An aspartate on a short helix marks this site, its negative charge sitting beside a glutamate, an arginine and a run of nonpolar side chains. The target is a Rho termination factor N-terminal domain-containing protein from Sphingomonas, and the binder is a 116-residue nanobody. All structures and binding changes here are computed, not measured.

Target sequence: MKKIYLIGAAMVGTKLRYPSDGVIETSPEQADDLVKAGLARVDDLDSLKVDELRAIALAESVSVGPAVLKDDLIAAIRARRQNKA

Starting nanobody: QVQLQESGGGLVQAGGSLRLSCVASGRTFGLGIHVWFRQAPGKERKFVAAIAGRLIIYAESVKGRFTISRDNAKNTVHLQMNSLKPEDTAVYYCHSIDGDTLAEYWGKGTQVTVSS

Computed backbone of the complex, before any changes:
Amino acid sequence: MKKIYLIGAAMVGTKLRYPSDGVIETSPEQADDLVKAGLARVDDLDSLKVDELRAIALAESVSVGPAVLKDDLIAAIRARRQNKA
Amino acid sequence: QVQLQESGGGLVQAGGSLRLSCVASGRTFGLGIHVWFRQAPGKERKFVAAIAGRLIIYAESVKGRFTISRDNAKNTVHLQMNSLKPEDTAVYYCHSIDGDTLAEYWGKGTQVTVSS
Repeated sequence: MKKIYLIGAAMVGTKLRYPSDGVIETSPEQADDLVKAGLARVDDLDSLKVDELRAIALAESVSVGPAVLKDDLIAAIRARRQNKA
Repeated sequence: QVQLQESGGGLVQAGGSLRLSCVASGRTFGLGIHVWFRQAPGKERKFVAAIAGRLIIYAESVKGRFTISRDNAKNTVHLQMNSLKPEDTAVYYCHSIDGDTLAEYWGKGTQVTVSS
């Protein structure tokens, strides 16, 4: 199973899914297909270090306080991605 | 006490190159996040590039043209800017976040002006 987030509406398995659905777990084959189609990106946030997550937050314009836990950083980045038009 | 100082800005013709440096006094960069931002007149400050550990991120508008790197022995972060365009004209700011204390530091900025 591979974690992805959608850029736009896409069929994932038999269900139409949306960026507002947040993180989606699907087969590696389907994840690769959606990424190649430009409809999704890989979510690898759980495997990253805190400093790497802060760099992503800065790059994606996610506002977080200086004294947040790793899990809070991940949640904030995912929330921003989920709510982005 | 940490201070950041940018250098290497200036006037350059379109298609030219500049190398910006950001020197930190007082701490090593090894556990921190180092970011370049830029701000054009009348616009909001925008992300350019970041380096954190082995992770490097570029804004889409500079990818393939700019390269961020760091020299931990000299407490210096560099931004190599190639194939410069007039739209790259801005004040470039070095920004660092300490990995342990989470303290944030900003440089005073260095002007980059790209003429057509």

Numbering runs sequentially along each chain. At the outset, the binder's Ile33, Ala52, Leu55, Ile57 and Phe47 cover the target helix from Asp51 to Ala59, while its Leu102 meets target Arg54 and Pro66. Each mutant makes one swap in the parent, the best nanobody so far.

What is leucine in place of Ile97 likely to do to binding?

Prediction: Likely nothing. This CDR3 residue trades a graze of target Leu58 for an equally faint one of Arg54. The parent stays.

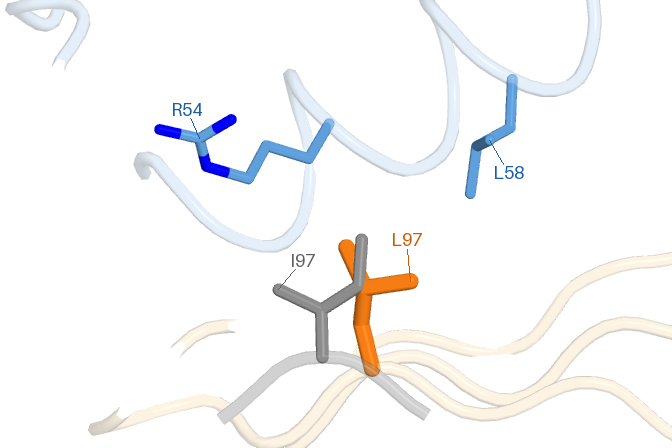
Leucine (orange) in place of Ile97 (gray), with target Arg54 and Leu58 in blue. Here and below, any dashes link polar atoms that lie close in one sampled model; the text counts only contacts that most of the models share.

Would tyrosine in place of Ile33 strengthen the grip?

Prediction: No, binding stays roughly where it was. In CDR1, isoleucine rests against target Asp51, Arg54 and Ala55. Tyrosine covers Arg54 and Leu58, while binder Ala52 picks up target Glu52. Gains and losses may cancel.

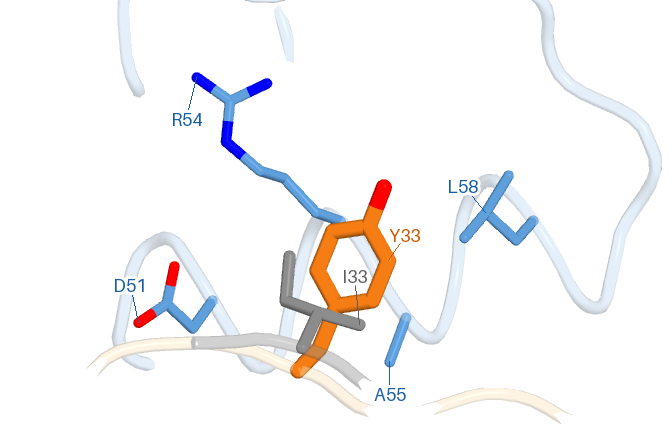
Tyrosine in place of Ile33, with target Asp51, Arg54, Ala55 and Leu58.

Is the mutant with proline in place of Leu55 the better binder?

Prediction: No, far worse. This CDR2 leucine lies against target Glu52 and Ile56, and with proline no reliable pose emerges. Proline may both remove that packing and distort the loop.

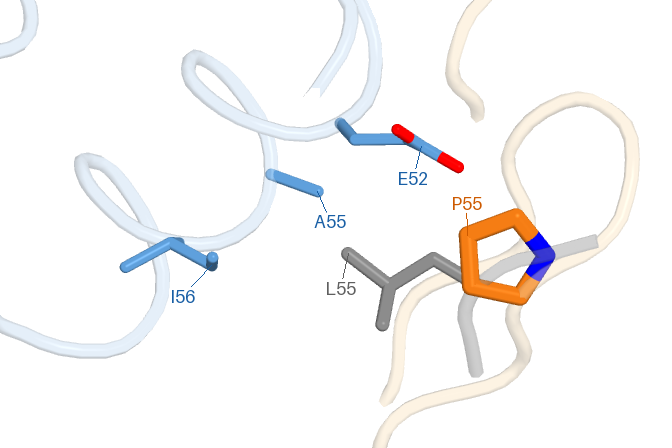
Proline in place of Leu55, with target Glu52, Ala55 and Ile56.

Is aspartate in place of Gly99 affinity-enhancing, affinity-reducing or neutral?

Prediction: Affinity-reducing. The CDR3 glycine just brushes target Asp51. Repulsion between two aspartates is plausible, though the mutant's pose is too uncertain to show it.

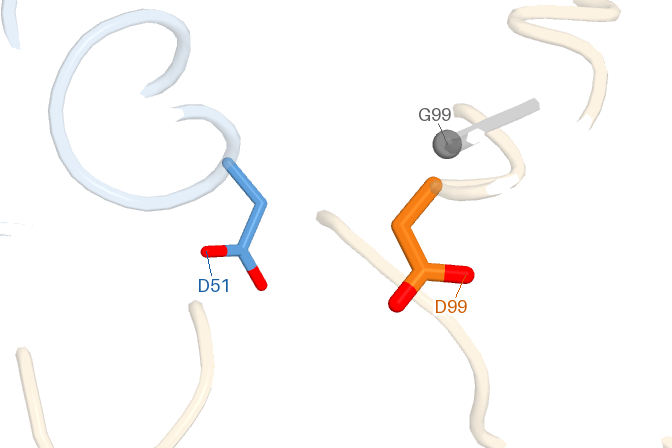
Aspartate in place of Gly99, with target Asp51.

What is tyrosine in place of Ala52 likely to do to binding?

Prediction: Likely diminish it sharply. This CDR2 alanine sits against target Asp51, probably with little room for a ring. The mutant has no dependable pose.

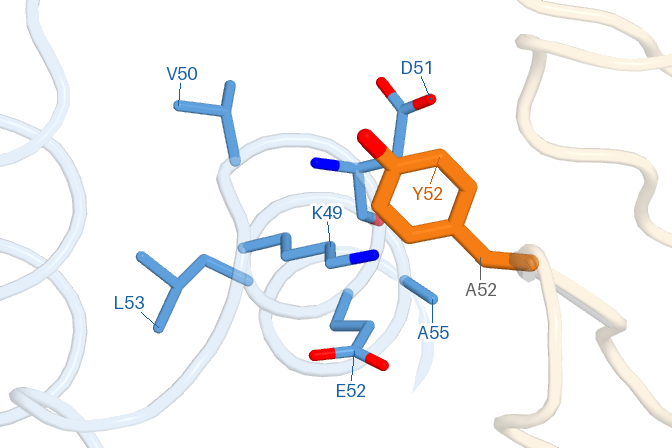
Tyrosine in place of Ala52, laid onto the parent's pose, with target residues including Asp51, Glu52 and Ala55.

Would leucine in place of Val35 tighten the hold?

Prediction: Yes, it strengthens binding. The CDR1 valine scarcely reaches target Leu58. The longer leucine settles against it, and binder Ile97 now does too, suggesting a snugger hydrophobic cluster. This mutant becomes the parent.

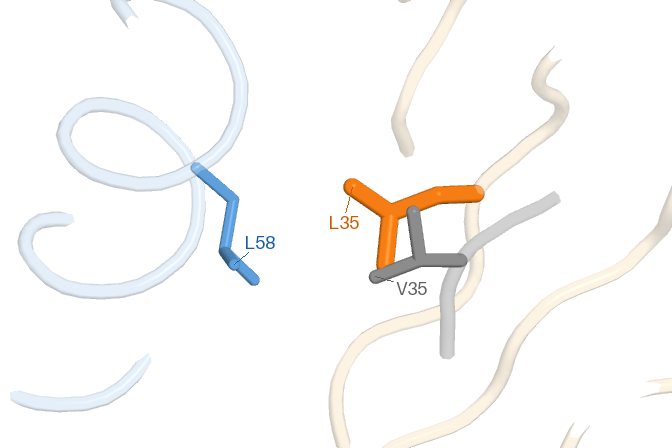
Leucine in place of Val35, with target Leu58.

Does histidine in place of Ala52 make a better binder?

Prediction: No, a far worse one. In this parent, alanine lightly touches target Asp51, Glu52 and Ala55. Histidine leaves the binder without a convincing placement, again suggesting crowding.

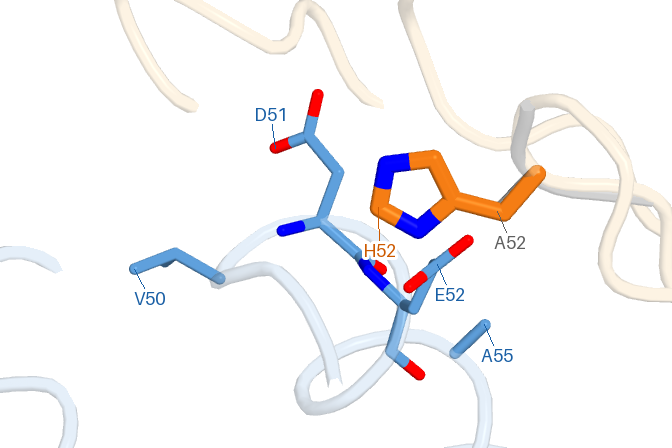
Histidine in place of Ala52, laid onto the parent's pose, with target Val50, Asp51, Glu52 and Ala55.

Does serine in place of Phe29 enhance affinity, reduce it or leave it alone?

Prediction: Affinity-enhancing. Neither residue at this CDR1 position touches the target consistently, so the contacts do not explain the gain. Ser29 joins Leu35 in the parent.

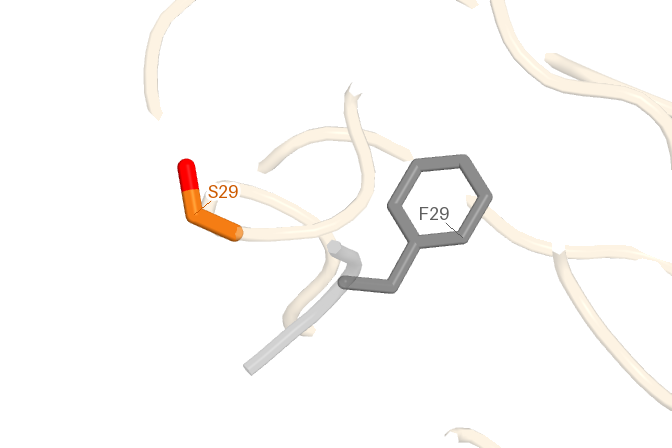
Serine in place of Phe29, with no target residue near enough to draw.

How is histidine in place of Gly99 likely to affect binding?

Prediction: Likely very little. Histidine leans on target Asp51, which glycine only skims, but the added contact brings no evident benefit. Glycine stays.

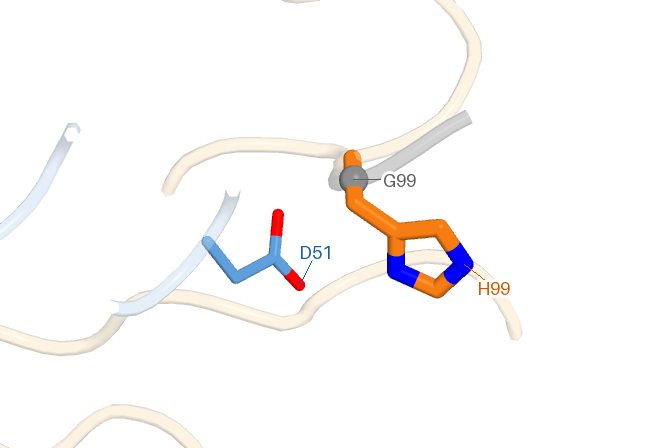
Histidine in place of Gly99, with target Asp51.

Would arginine in place of Gly32 strengthen the grip?

Prediction: Yes, it strengthens binding. The CDR1 glycine hardly meets target Asp51, whereas arginine lies against it and forms a salt bridge. Pairing those opposite charges probably supplies the gain, and Arg32 is carried forward.

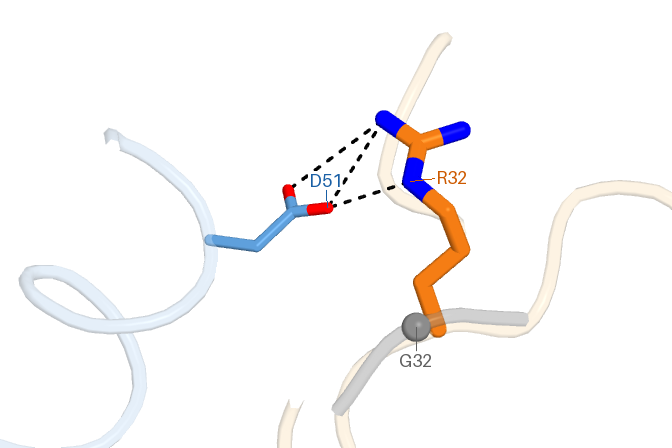
Arginine in place of Gly32, with target Asp51.

Is the mutant with phenylalanine in place of Gly99 the better binder?

Prediction: No, far worse. The ring makes fuller contact with target Asp51 than glycine does, but binder Arg32 loses its salt bridge. A nonpolar ring seems a poor substitute for a charged partner.

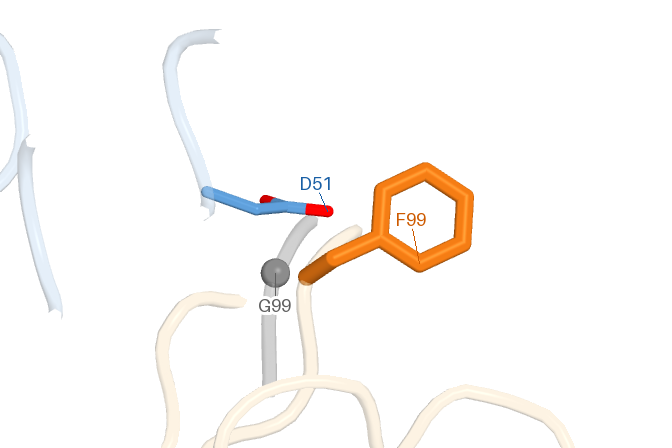
Phenylalanine in place of Gly99, with target Asp51.

Is asparagine in place of Leu55 affinity-enhancing, affinity-reducing or neutral?

Prediction: Strongly affinity-reducing. Asparagine keeps leucine's contact with target Glu52 but loses Ile56. Together with the proline mutant, this suggests the position needs a hydrophobic side chain long enough to reach Ile56.

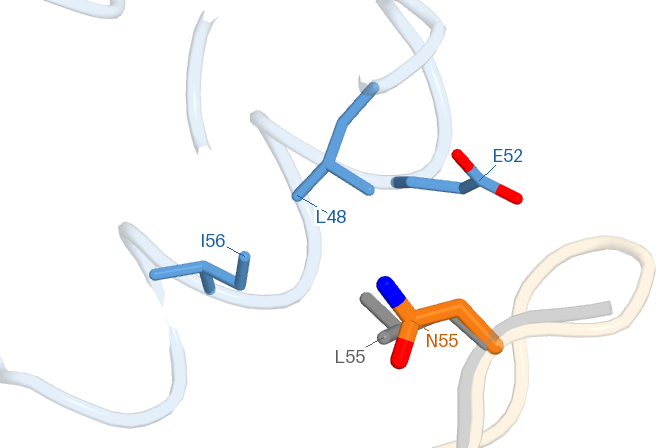
Asparagine in place of Leu55, with target Leu48, Glu52 and Ile56.

What is asparagine in place of Leu102 likely to do to binding?

Prediction: Likely nothing. The CDR3 leucine rests on target Arg54, and asparagine hydrogen-bonds to it instead, apparently an even trade. The parent keeps leucine.

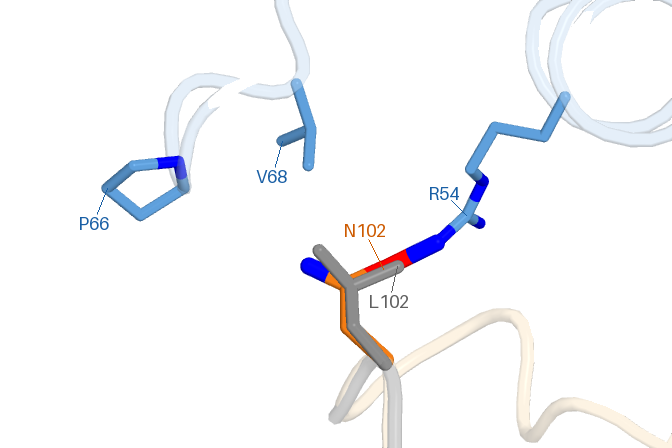
Asparagine in place of Leu102, with target Arg54, Pro66 and Val68.

Would arginine in place of Gly99 tighten the hold?

Prediction: No, it weakens the grip. Glycine's light touch on target Asp51 becomes close contact and a salt bridge, while binder Arg32 loses its packing there. The two arginines may be competing for one aspartate and repelling each other.

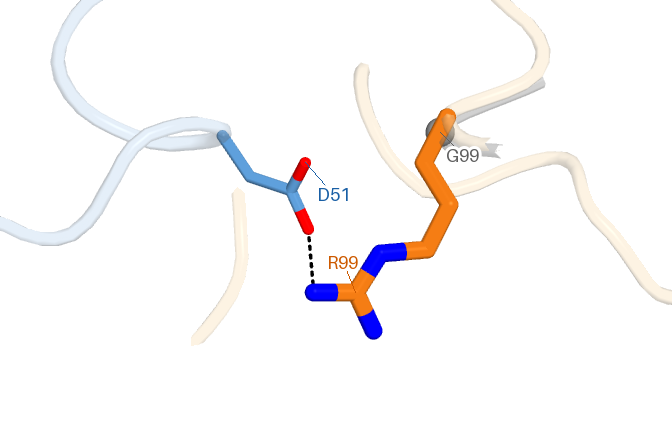
Arginine in place of Gly99, with target Asp51.

Does valine in place of Ile33 make a better binder?

Prediction: No, a worse one. The shorter valine keeps target Asp51 and Ala55 but loses Arg54. Binder Ile57 also loses its packing against target Ala55, as does binder Ile97 against target Leu58. The binder's Arg32 gains contact and a salt bridge with target Glu52, but nears the positive charge of target Lys49. The looser packing probably outweighs the new bridge.

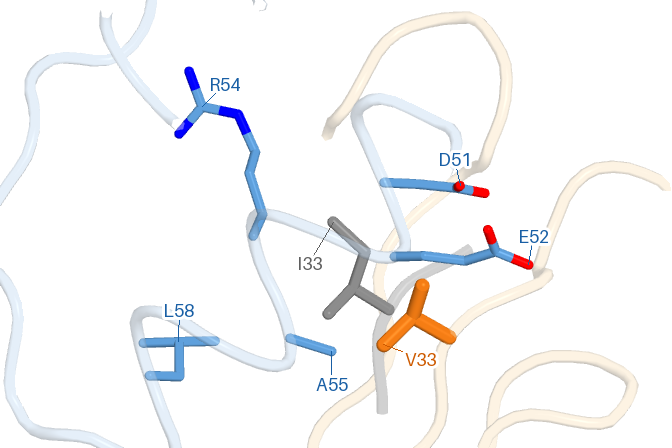
Valine in place of Ile33, with target Asp51, Glu52, Arg54, Ala55 and Leu58.

Does asparagine in place of Ala52 enhance affinity, reduce it or leave it alone?

Prediction: Strongly affinity-reducing. Alanine's glancing contacts with target Asp51, Glu52 and Ala55 give way to an uncertain pose. Tyrosine, histidine and asparagine are all larger than alanine, so size is the likeliest shared problem.

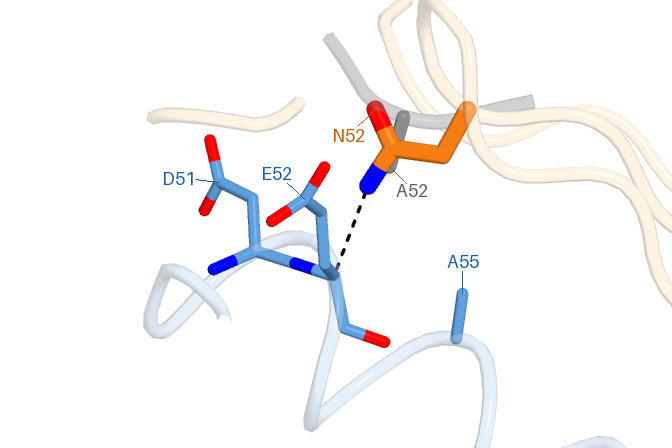
Asparagine in place of Ala52, with target Asp51, Glu52 and Ala55.

What is serine in place of Gly99 likely to do to binding?

Prediction: Likely nothing. Serine hydrogen-bonds to target Asp51, which glycine merely grazes. Binder Arg32 loses its packing there, but serine brings no rival charge and little bulk, which may be why it is tolerated. The parent stands.

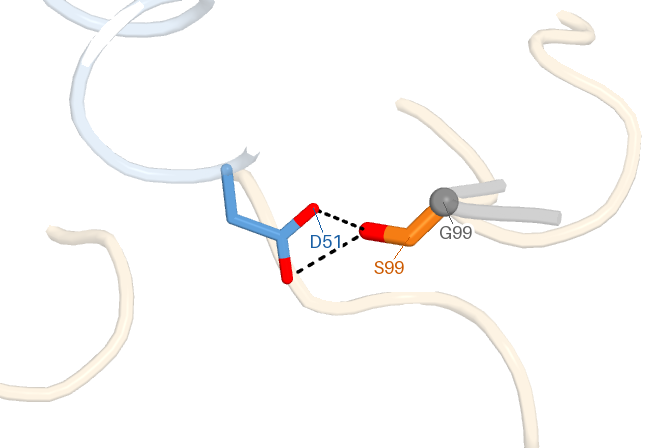
Serine in place of Gly99, with target Asp51.

The best design overall carries serine in place of Phe29, arginine in place of Gly32 and leucine in place of Val35. It is predicted to bind far better than the starting nanobody, with a confidently modelled interface.

Final sequence: QVQLQESGGGLVQAGGSLRLSCVASGRTSGLRIHLWFRQAPGKERKFVAAIAGRLIIYAESVKGRFTISRDNAKNTVHLQMNSLKPEDTAVYYCHSIDGDTLAEYWGKGTQVTVSS

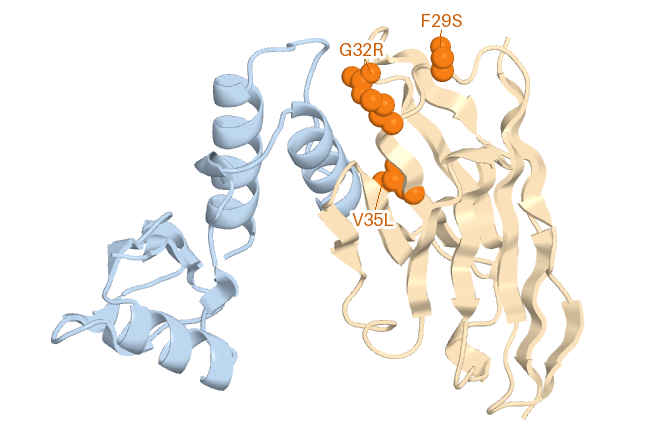
The final complex, with the target pale blue, the binder pale orange and the changed side chains as orange spheres.

The predictions favor a binder that lays hydrophobic side chains along the target helix. Binder Ile33 spans target Asp51, Arg54 and Ala55, while binder Leu35 and Ile97 share target Leu58. The binder's Leu55, Ile57 and Phe47 together cover target Glu52, Ala55, Ile56 and Ala59. Reach appears to matter, since valine fares worse than a longer side chain at both 33 and 35.

Charge pairs complete the modelled interface. An arginine at binder position 32 suits target Asp51, and framework Glu60 forms a salt bridge with target Arg41, though no swap tests its worth. Binder position 102 accepts either leucine or asparagine against target Arg54, and serine is preferred to phenylalanine at 29 for reasons that remain unclear.

The predictions also favor keeping binder position 52 as small as alanine and avoiding proline or asparagine at 55. Position 99 suits glycine or serine, with histidine neutral when tried without Arg32. Aspartate is disfavored there, as are phenylalanine and arginine once Arg32 is paired with the target's Asp51.